# Nanobody variants against a Photobacterium HEAT repeat protein

The target is a HEAT repeat domain-containing protein from Photobacterium.

Target sequence, possibly one domain of the protein: MESKQAVSLMQTLLVNLLQQRQWSAAAPIAKWLSVNGDEAACALCPQIYNHLSLFDEALQALAMVPINMRRQPVVRRAEAVTLFELGYPQLAKEVLLSAVSGDYRELAA

Starting nanobody, numbered sequentially along the chain: QLQLVESGGGLVQAGGSMRLSCAASRNIYPYEVGWHRQAPGKQRELVAKIFVGSTYYADSVKGRFTISRDNTKNTVYLQMNSLKVEDTAVYYCAASLLSSGKEYWGQGTQVTVSS

Here is the predicted structure of the unmutated complex.
Amino acid sequence: MESKQAVSLMQTLLVNLLQQRQWSAAAPIAKWLSVNGDEAACALCPQIYNHLSLFDEALQALAMVPINMRRQPVVRRAEAVTLFELGYPQLAKEVLLSAVSGDYRELAA
Amino acid sequence: QLQLVESGGGLVQAGGSMRLSCAASRNIYPYEVGWHRQAPGKQRELVAKIFVGSTYYADSVKGRFTISRDNTKNTVYLQMNSLKVEDTAVYYCAASLLSSGKEYWGQGTQVTVSS
């Protein structure tokens, strides 16, 4: 069942599991969706792994996030948490401060 | 501020091998690091990149070039084998944090492949 029906089912299940903060159950579903081309699920994997204290896995999941989604707040916050927990607190700060960088802050101009 | 210094370039005969080094001033592990090259009259192109054991290679170098990392030395390497004249270029090391828009670049090292 690799059809759109399977993807839709897994997306609904993922949303329900995340709303219930069921991180352990959410992780394999988000990973399956990522492998099957779901970019939104891919962007959520780092956060899910962080909640499981799987910080090396979170960092690897960050590398798989499509470039067009890397600037999303959920990804940026997940990278910062991952960096902090891996022992790079100044880099975590840099990632969070980049949300107010010229790229993002050009709205203030 | 992350500083990157490339070394290891020079003149090499076609079919030969060369290893480039990119030494970083600080913690390189959390960065995505890439090698780029710019041949005369061409635009700069990505050659290879590495992040936490994940690697990417341009089709033109796949099977001949290997990117690797030594986190204890904060250094990223590009091993170039079976070199061709077409590989002649200035090679640049670049690094970024994944969700940051800021890139750090080295000054480049010349690789010249003679036939």
């Amino acid at each position: 069942m690799e059809s759109k029906q399977a993807v839709s089912l897994m997306q609904t299940l993922l949303v329900n599991l995340l709303q219930q903060r069921q991180w352990s159950a959410a992780a394999p579903i988000a990973k399956w969706l990522s492998v099957n081309g779901d970019e939104a699920a891919c962007a959520l994997c780092p956060q899910i792994y962080n909640h499981l204290s799987l910080f090396d896995e979170a960092l690897q999941a960050l590398a798989m996030v499509p470039i067009n989604m890397r600037r999303q707040p959920v990804v940026r916050r997940a990278e910062a948490v991952t960096l902090f927990e891996l022992g790079y607190p100044q880099l975590a700060k840099e990632v969070l401060l980049s949300a107010v960088s010229g790229d993002y802050r050009e709205l203030a101009a | 501020q992350l500083q990157l210094v490339e070394s290891g370039g020079g003149l090499v005969q076609a079919g030969g091998s060369m290893r480039l080094s990119c030494a970083a001033s600080r913690n390189i592990y959390p960065y995505e690091v890439g090698w780029h090259r710019q041949a005369p009259g061409k635009q700069r192109e990505l050659v290879a990149k590495i992040f936490v054991g994940s690697t990417y290679y341009a089709d033109s170098v796949k099977g001949r070039f290997t990117i690797s990392r030594d986190n204890t030395k904060n250094t990223v390497y590009l091993q170039m084998n079976s070199l061709k004249v077409e590989d002649t270029a200035v090679y640049y090391c670049a690094a970024s944090l994944l969700s940051s828009g800021k890139e750090y670049w080295g000054q480049g090292t010349q690789v010249t492949v003679s036939s």

All structures here are computed, and each effect comes from comparing predicted interfaces rather than from measurement.

## Candidate 1: S100T

What happens when Ser100, in the binder's CDR3 loop, becomes threonine?

Result: The mutation is predicted to destabilize the complex, so the starting design remains the template. Ser100 only grazes target Glu79 and Ser98, whereas threonine rests against Val95 and Ser98 and makes a backbone hydrogen bond to Arg71. Binder Leu98 gains contact with target Ala63 but leaves Arg70, which also loses its salt bridge to binder Glu32. The losses around Arg70 may outweigh the gains.

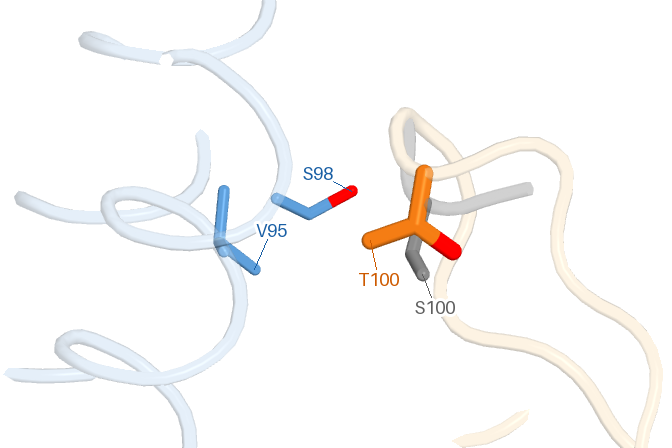
S100T, with the old side chain in gray, the new one in orange, and target Val95 and Ser98 in blue. In every panel, a dashed line is a polar contact in that particular model; the text counts only contacts that most of the models share.

## Candidate 2: L98V

How does the binder fare with valine in place of Leu98 in CDR3?

Result: By the model, it is more likely to bind, and L98V enters the template. Like leucine, valine touches target Leu62 and Arg70 and makes a backbone hydrogen bond to Glu79. The contacts therefore do not explain the gain, though a shorter, less flexible hydrophobic side chain may fit this spot more easily.

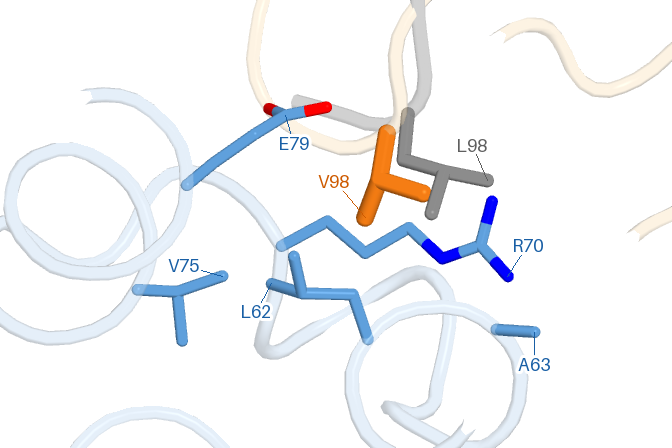
L98V beside target Leu62, Ala63, Arg70, Val75 and Glu79.

## Candidate 3: S99Y

What does replacing the binder's Ser99, also in CDR3, with tyrosine do?

Result: A large destabilization is predicted, and the template keeps serine. Ser99 lies against target Arg76 and hydrogen-bonds to Glu79 through both backbone and side chain. With tyrosine, the binder cannot be placed reliably, so there are no new contacts to interpret. The aromatic ring is probably too large for the site.

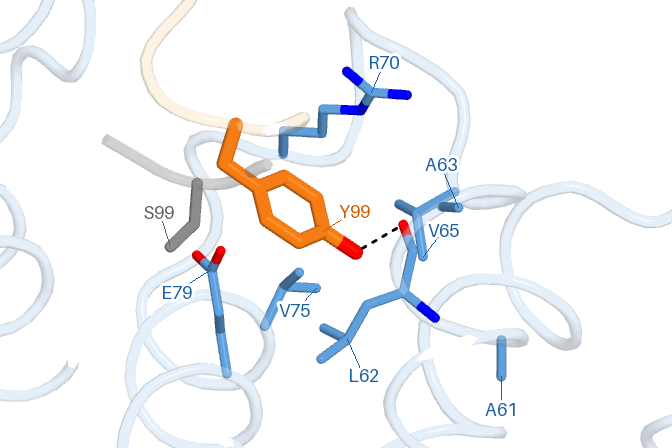
S99Y with target residues including Leu62, Arg70, Val75 and Glu79.

## Candidate 4: L97P

What follows when Leu97 in the binder's CDR3 becomes proline?

Result: Predicted stability is about the same, and Leu97 stays. Proline preserves the hydrophobic contact with target Leu91 and Val95, which may be why its ring is tolerated. Elsewhere, binder Phe51 reaches target Leu62, binder Pro30 loses target Leu83, and binder Lys49 comes near the like charge of target Arg70.

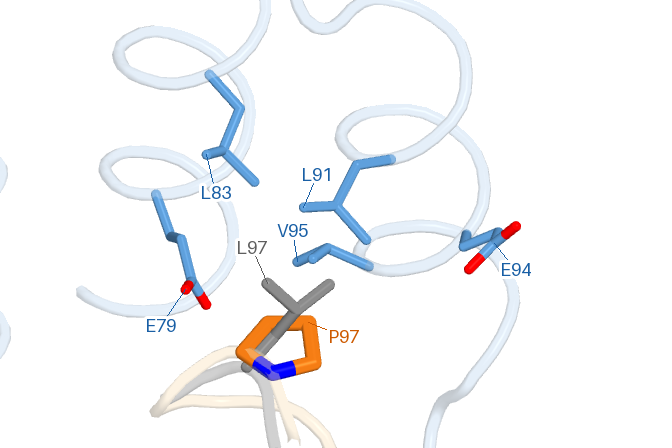
L97P among target Glu79, Leu83, Leu91, Glu94 and Val95.

## Candidate 5: F51L

How does leucine compare with Phe51 in the binder's CDR2?

Result: Leucine is predicted to stabilize the complex, and F51L joins L98V in the template. Both side chains sit against Leu59 and Ala63 on a helical part of the target, so this hydrophobic patch does not appear to need an aromatic ring. Leucine may match its shape better, although the contacts do not show why. Binder Lys49 also ends up close to target Arg70.

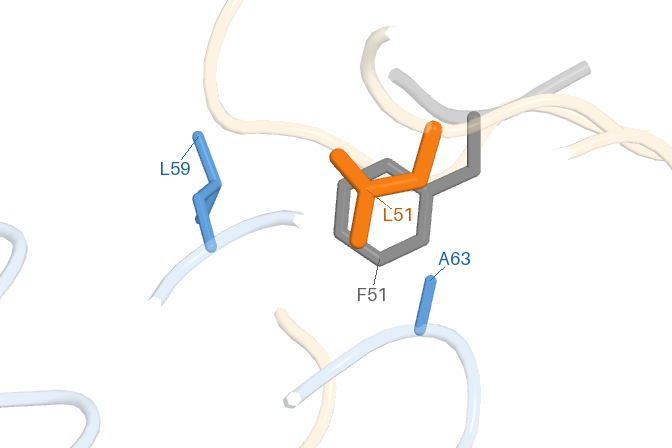
F51L next to target Leu59 and Ala63.

## Candidate 6: P30W

What is the effect of tryptophan in place of Pro30 in the binder's CDR1?

Result: This candidate is far less likely to bind, by the model, and is set aside. Pro30 nestles against target Leu83, Tyr88 and Leu91, while the tryptophan variant has no dependable modelled arrangement. A bulky indole may overfill this patch, and removing proline may also change the shape of the loop.

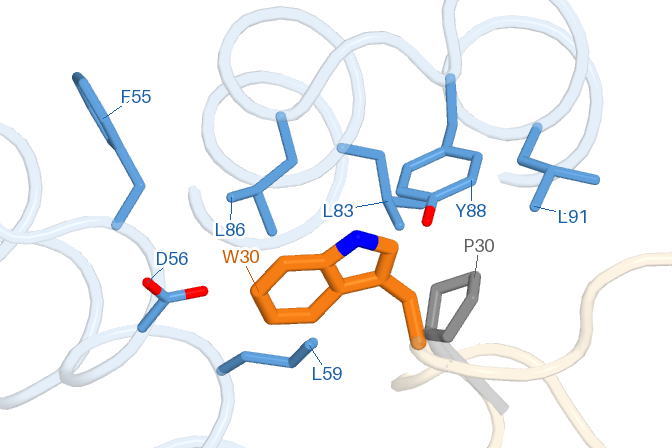
P30W laid onto the template's pose, with target residues including Leu59, Leu83, Tyr88 and Leu91.

## Candidate 7: K49D

What if the charge of the binder's Lys49, in CDR2, is reversed with aspartate?

Result: The reversal is predicted to destabilize the complex greatly, so lysine is retained. Lys49 sits near target Arg70, where a negative charge might seem a better partner. Yet aspartate makes no lasting contact with the target, and binder Leu97 loses touch with target Leu83. Aspartate may be too short to pair with the arginine, or lysine may help support the binder's loops.

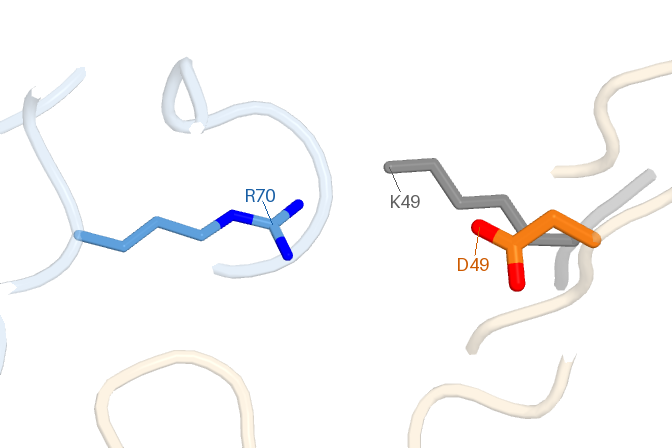
K49D shown with target Arg70.

## Candidate 8: V98S

How does the complex respond when the binder's Val98 in CDR3 becomes serine?

Result: Binding becomes much less likely, by the model, and Val98 stays. Serine still touches target Leu62 and keeps the backbone hydrogen bond to Glu79, but it trades packing against Arg70 for a backbone hydrogen bond. Binder Leu97 loses target Leu83, and binder Lys49 is no longer near Arg70. Together with L98V, this suggests that the site prefers a side chain that is both compact and nonpolar.

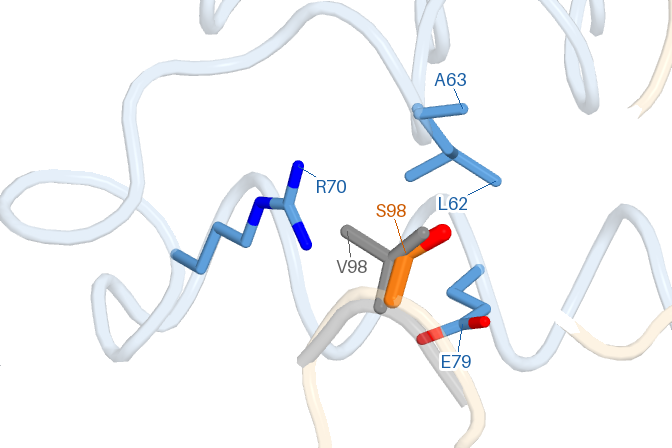
V98S beside target Leu62, Ala63, Arg70 and Glu79.

## Candidate 9: S99G

What happens when glycine replaces the binder's Ser99 in CDR3?

Result: The model finds binding about equally likely, so the template is unchanged. Glycine keeps the backbone hydrogen bond to target Glu79, while giving up the side-chain bond to it and the contacts with Arg76. Since these losses cost little and tyrosine costs a great deal, small size seems to matter more here than the hydroxyl group.

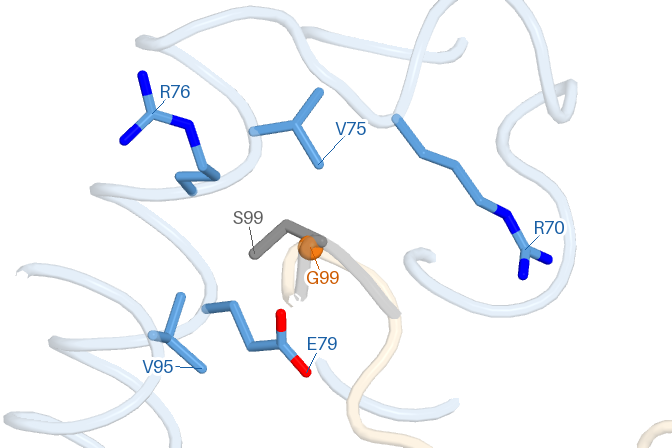
S99G with target Arg70, Val75, Arg76, Glu79 and Val95.

## Candidate 10: Y31F/G101H

What comes of changing the binder's Tyr31 in CDR1 to phenylalanine and Gly101 in CDR3 to histidine?

Result: The pair leaves predicted stability essentially level, and neither mutation is carried forward. Phenylalanine leans on target Leu91 as tyrosine does. Histidine lies along target Arg71 and hydrogen-bonds to it, where glycine hardly reaches. The added contacts bring no net benefit, though opposing effects of the two mutations cannot be excluded.

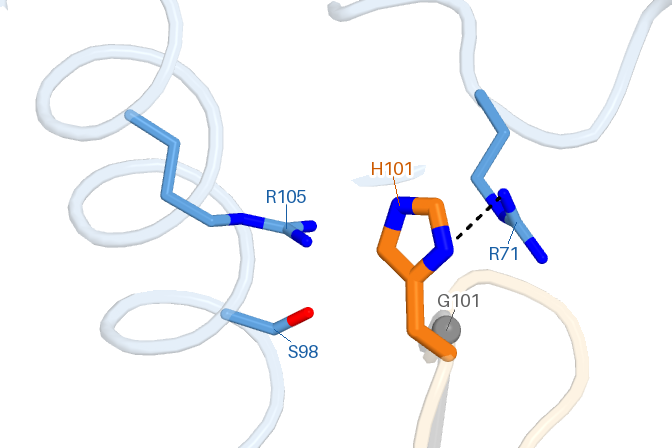
G101H near target Arg71, Ser98 and Arg105.

## Candidate 11: N27M/S99Y

How does the binder fare with methionine for Asn27 in CDR1 and tyrosine for Ser99 in CDR3?

Result: Together they are predicted to destabilize the complex severely, and both are dropped. In the template, Asn27 touches target Tyr88, and Ser99 hydrogen-bonds to target Arg76 and Glu79. The variant's position on the target is too uncertain to read. S99Y alone has the same effect in candidate 3, so it is the likely cause, and methionine cannot be judged separately.

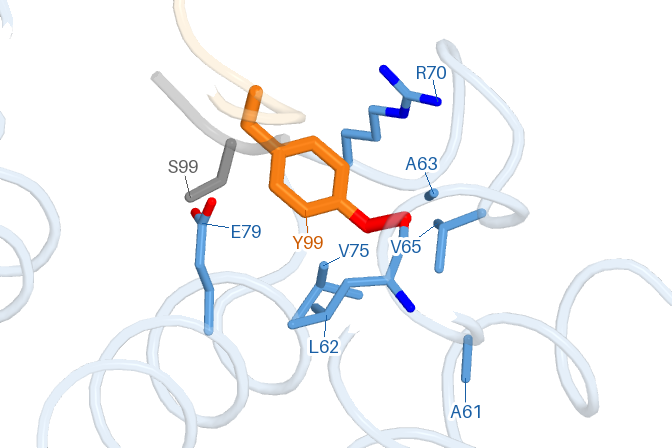
S99Y with target residues including Leu62, Val65, Arg70 and Glu79.

## Candidate 12: Y29Q

What does glutamine do in place of Tyr29 in the binder's CDR1?

Result: It makes the nanobody less likely to bind, by the model, and Tyr29 remains. Tyrosine hydrogen-bonds to target Asp56 and lies against Leu59 and Tyr88. Glutamine offers only a hydrogen bond to Tyr88. A ring with a polar tip probably suits this site because it can serve both the hydrophobic surface and the acidic residue.

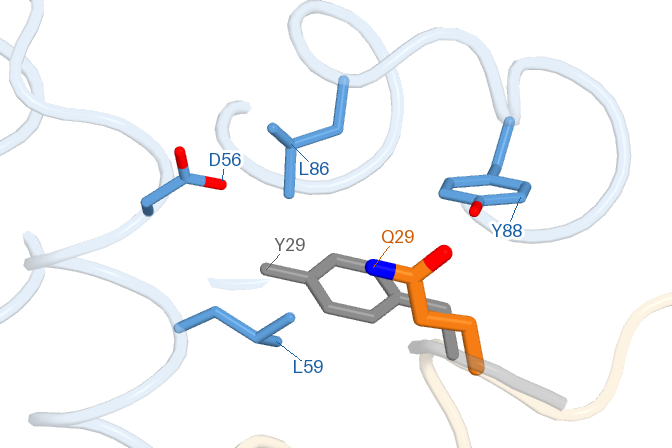
Y29Q among target Asp56, Leu59, Leu86 and Tyr88.

## Candidate 13: P30I

How does isoleucine compare with the binder's Pro30 in CDR1?

Result: The predicted complex is strongly destabilized, so the template keeps proline. Isoleucine meets the same target residues, Leu83, Tyr88 and Leu91, although binder Asn27 loses its contact with Tyr88. That small change hardly explains so large an effect. As tryptophan also fares poorly, proline's compact shape or its restraint on the backbone may be what counts.

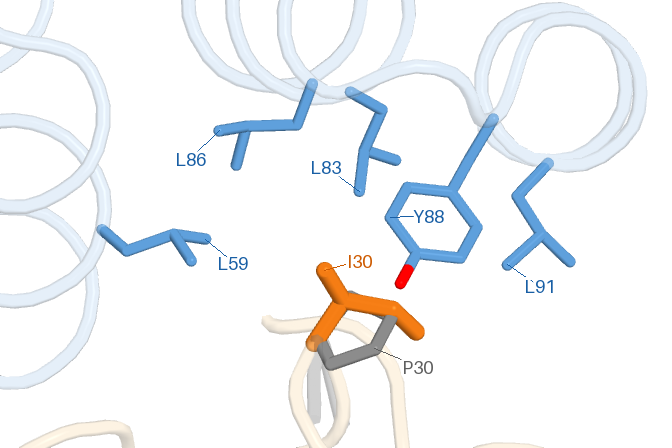
P30I beside target Leu59, Leu83, Leu86, Tyr88 and Leu91.

## Candidate 14: V52A/G53K

What follows when Val52 becomes alanine and Gly53 becomes lysine in the binder's CDR2?

Result: The combination is predicted to stabilize the complex, and both mutations enter the template. Alanine keeps valine's contacts with target Leu59 and Gln60. Gly53 only brushes Gln60, whereas Lys53 makes a backbone hydrogen bond to it, as binder Ser54 now does too. The gain may come from how the loop sits rather than from the new charge, but neither mutation can be credited alone.

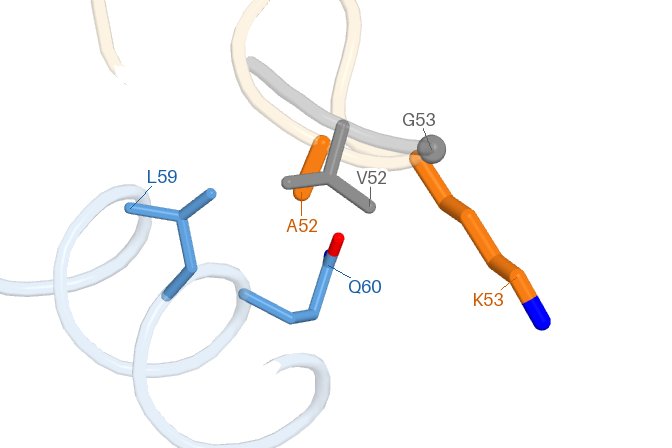
V52A/G53K next to target Leu59 and Gln60.

## Candidate 15: L51V/L97N

What if the binder's Leu51 in CDR2 becomes valine and Leu97 in CDR3 becomes asparagine?

Result: By the model, the variant is much less likely to bind, and both leucines stay. Valine retains target Ala63 but loses Leu59. Leu97 lies against target Leu83, Leu91, Glu94 and Val95, while the polar asparagine merely skims Glu79 and Leu91. The backbone bonds from binder Lys53 and Ser54 to target Gln60 also give way to a Ser54 side-chain bond. Lost hydrophobic contact is a plausible cause, with each mutation's share unknown.

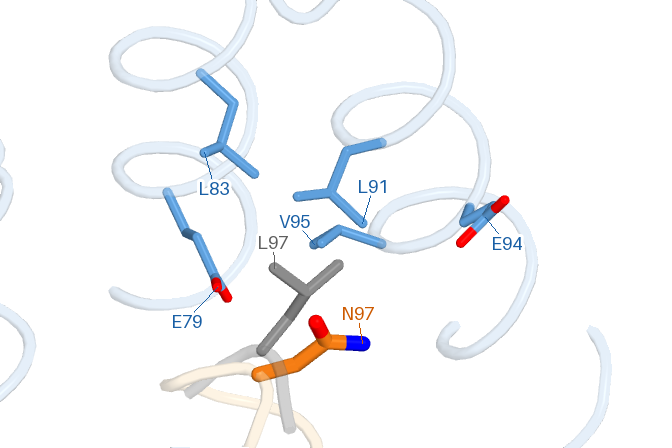
L97N among target Glu79, Leu83, Leu91, Glu94 and Val95.

## Candidate 16: S99L/Y104R

What is the effect of leucine for Ser99 and arginine for Tyr104, both in the binder's CDR3?

Result: The pair is predicted to destabilize the complex sharply and is not kept. Leucine exchanges serine's hydrogen bonds to target Arg76 and Glu79 for packing against Leu62, Arg70, Val75 and Glu79. Arginine loses tyrosine's hydrogen bond to target Glu94 and finds no consistent partner.

The binder also shifts on the target. Its Lys53 gains a salt bridge to target Asp56, and its Val98 gains contact with Ala63 and a backbone bond to Arg70. However, its Tyr29 and Tyr31 leave target Leu59 and Leu91, respectively, and its Glu32 loses the salt bridge to Arg70. Bulk at position 99 may force the shift, in line with S99Y, but Y104R could contribute.

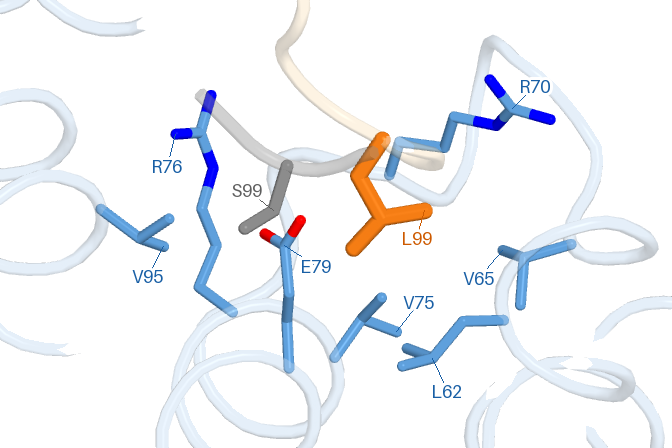
S99L with target residues including Leu62, Arg70, Val75, Arg76 and Glu79.

## Which design ranks highest?

The best of the series is candidate 14, which carries F51L/V52A/G53K/L98V. By the model, it is far more likely to bind than the starting nanobody, and its interface is predicted with confidence.

Its sequence: QLQLVESGGGLVQAGGSMRLSCAASRNIYPYEVGWHRQAPGKQRELVAKILAKSTYYADSVKGRFTISRDNTKNTVYLQMNSLKVEDTAVYYCAASLVSSGKEYWGQGTQVTVSS

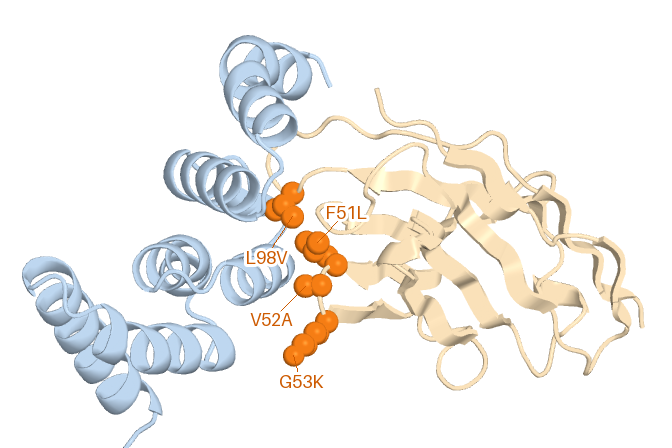
The whole complex, with the target in pale blue, the binder in pale orange, and the side chains that differ from the start as orange spheres.

## What does this target want from a binder?

The predictions favor hydrophobic side chains of modest size against a largely helical surface. In CDR1, that means Pro30 against target Leu83, Tyr88 and Leu91, flanked by Tyr29 reaching target Asp56 and Leu59 and an aromatic residue at 31 touching Leu91. In CDR2, they favor Leu51 over phenylalanine on target Leu59 and Ala63, along with the Ala52 and Lys53 pair, with which the loop forms backbone hydrogen bonds to target Gln60.

In CDR3, the favored pattern is a nonpolar residue at 97, either leucine or proline, on target Leu91 and Val95. Valine follows at 98 and serine or glycine at 99, both positions making backbone hydrogen bonds to target Glu79. The best design also keeps binder Glu32 paired with target Arg70 and binder Tyr104 bonded to target Glu94, though neither position is tested alone.

The predictions disfavor bulk at binder position 99, tryptophan or isoleucine at 30, glutamine at 29, serine at 98 and threonine at 100, as well as the L51V/L97N pair. They also favor keeping Lys49 over aspartate, despite the target's positive charge nearby.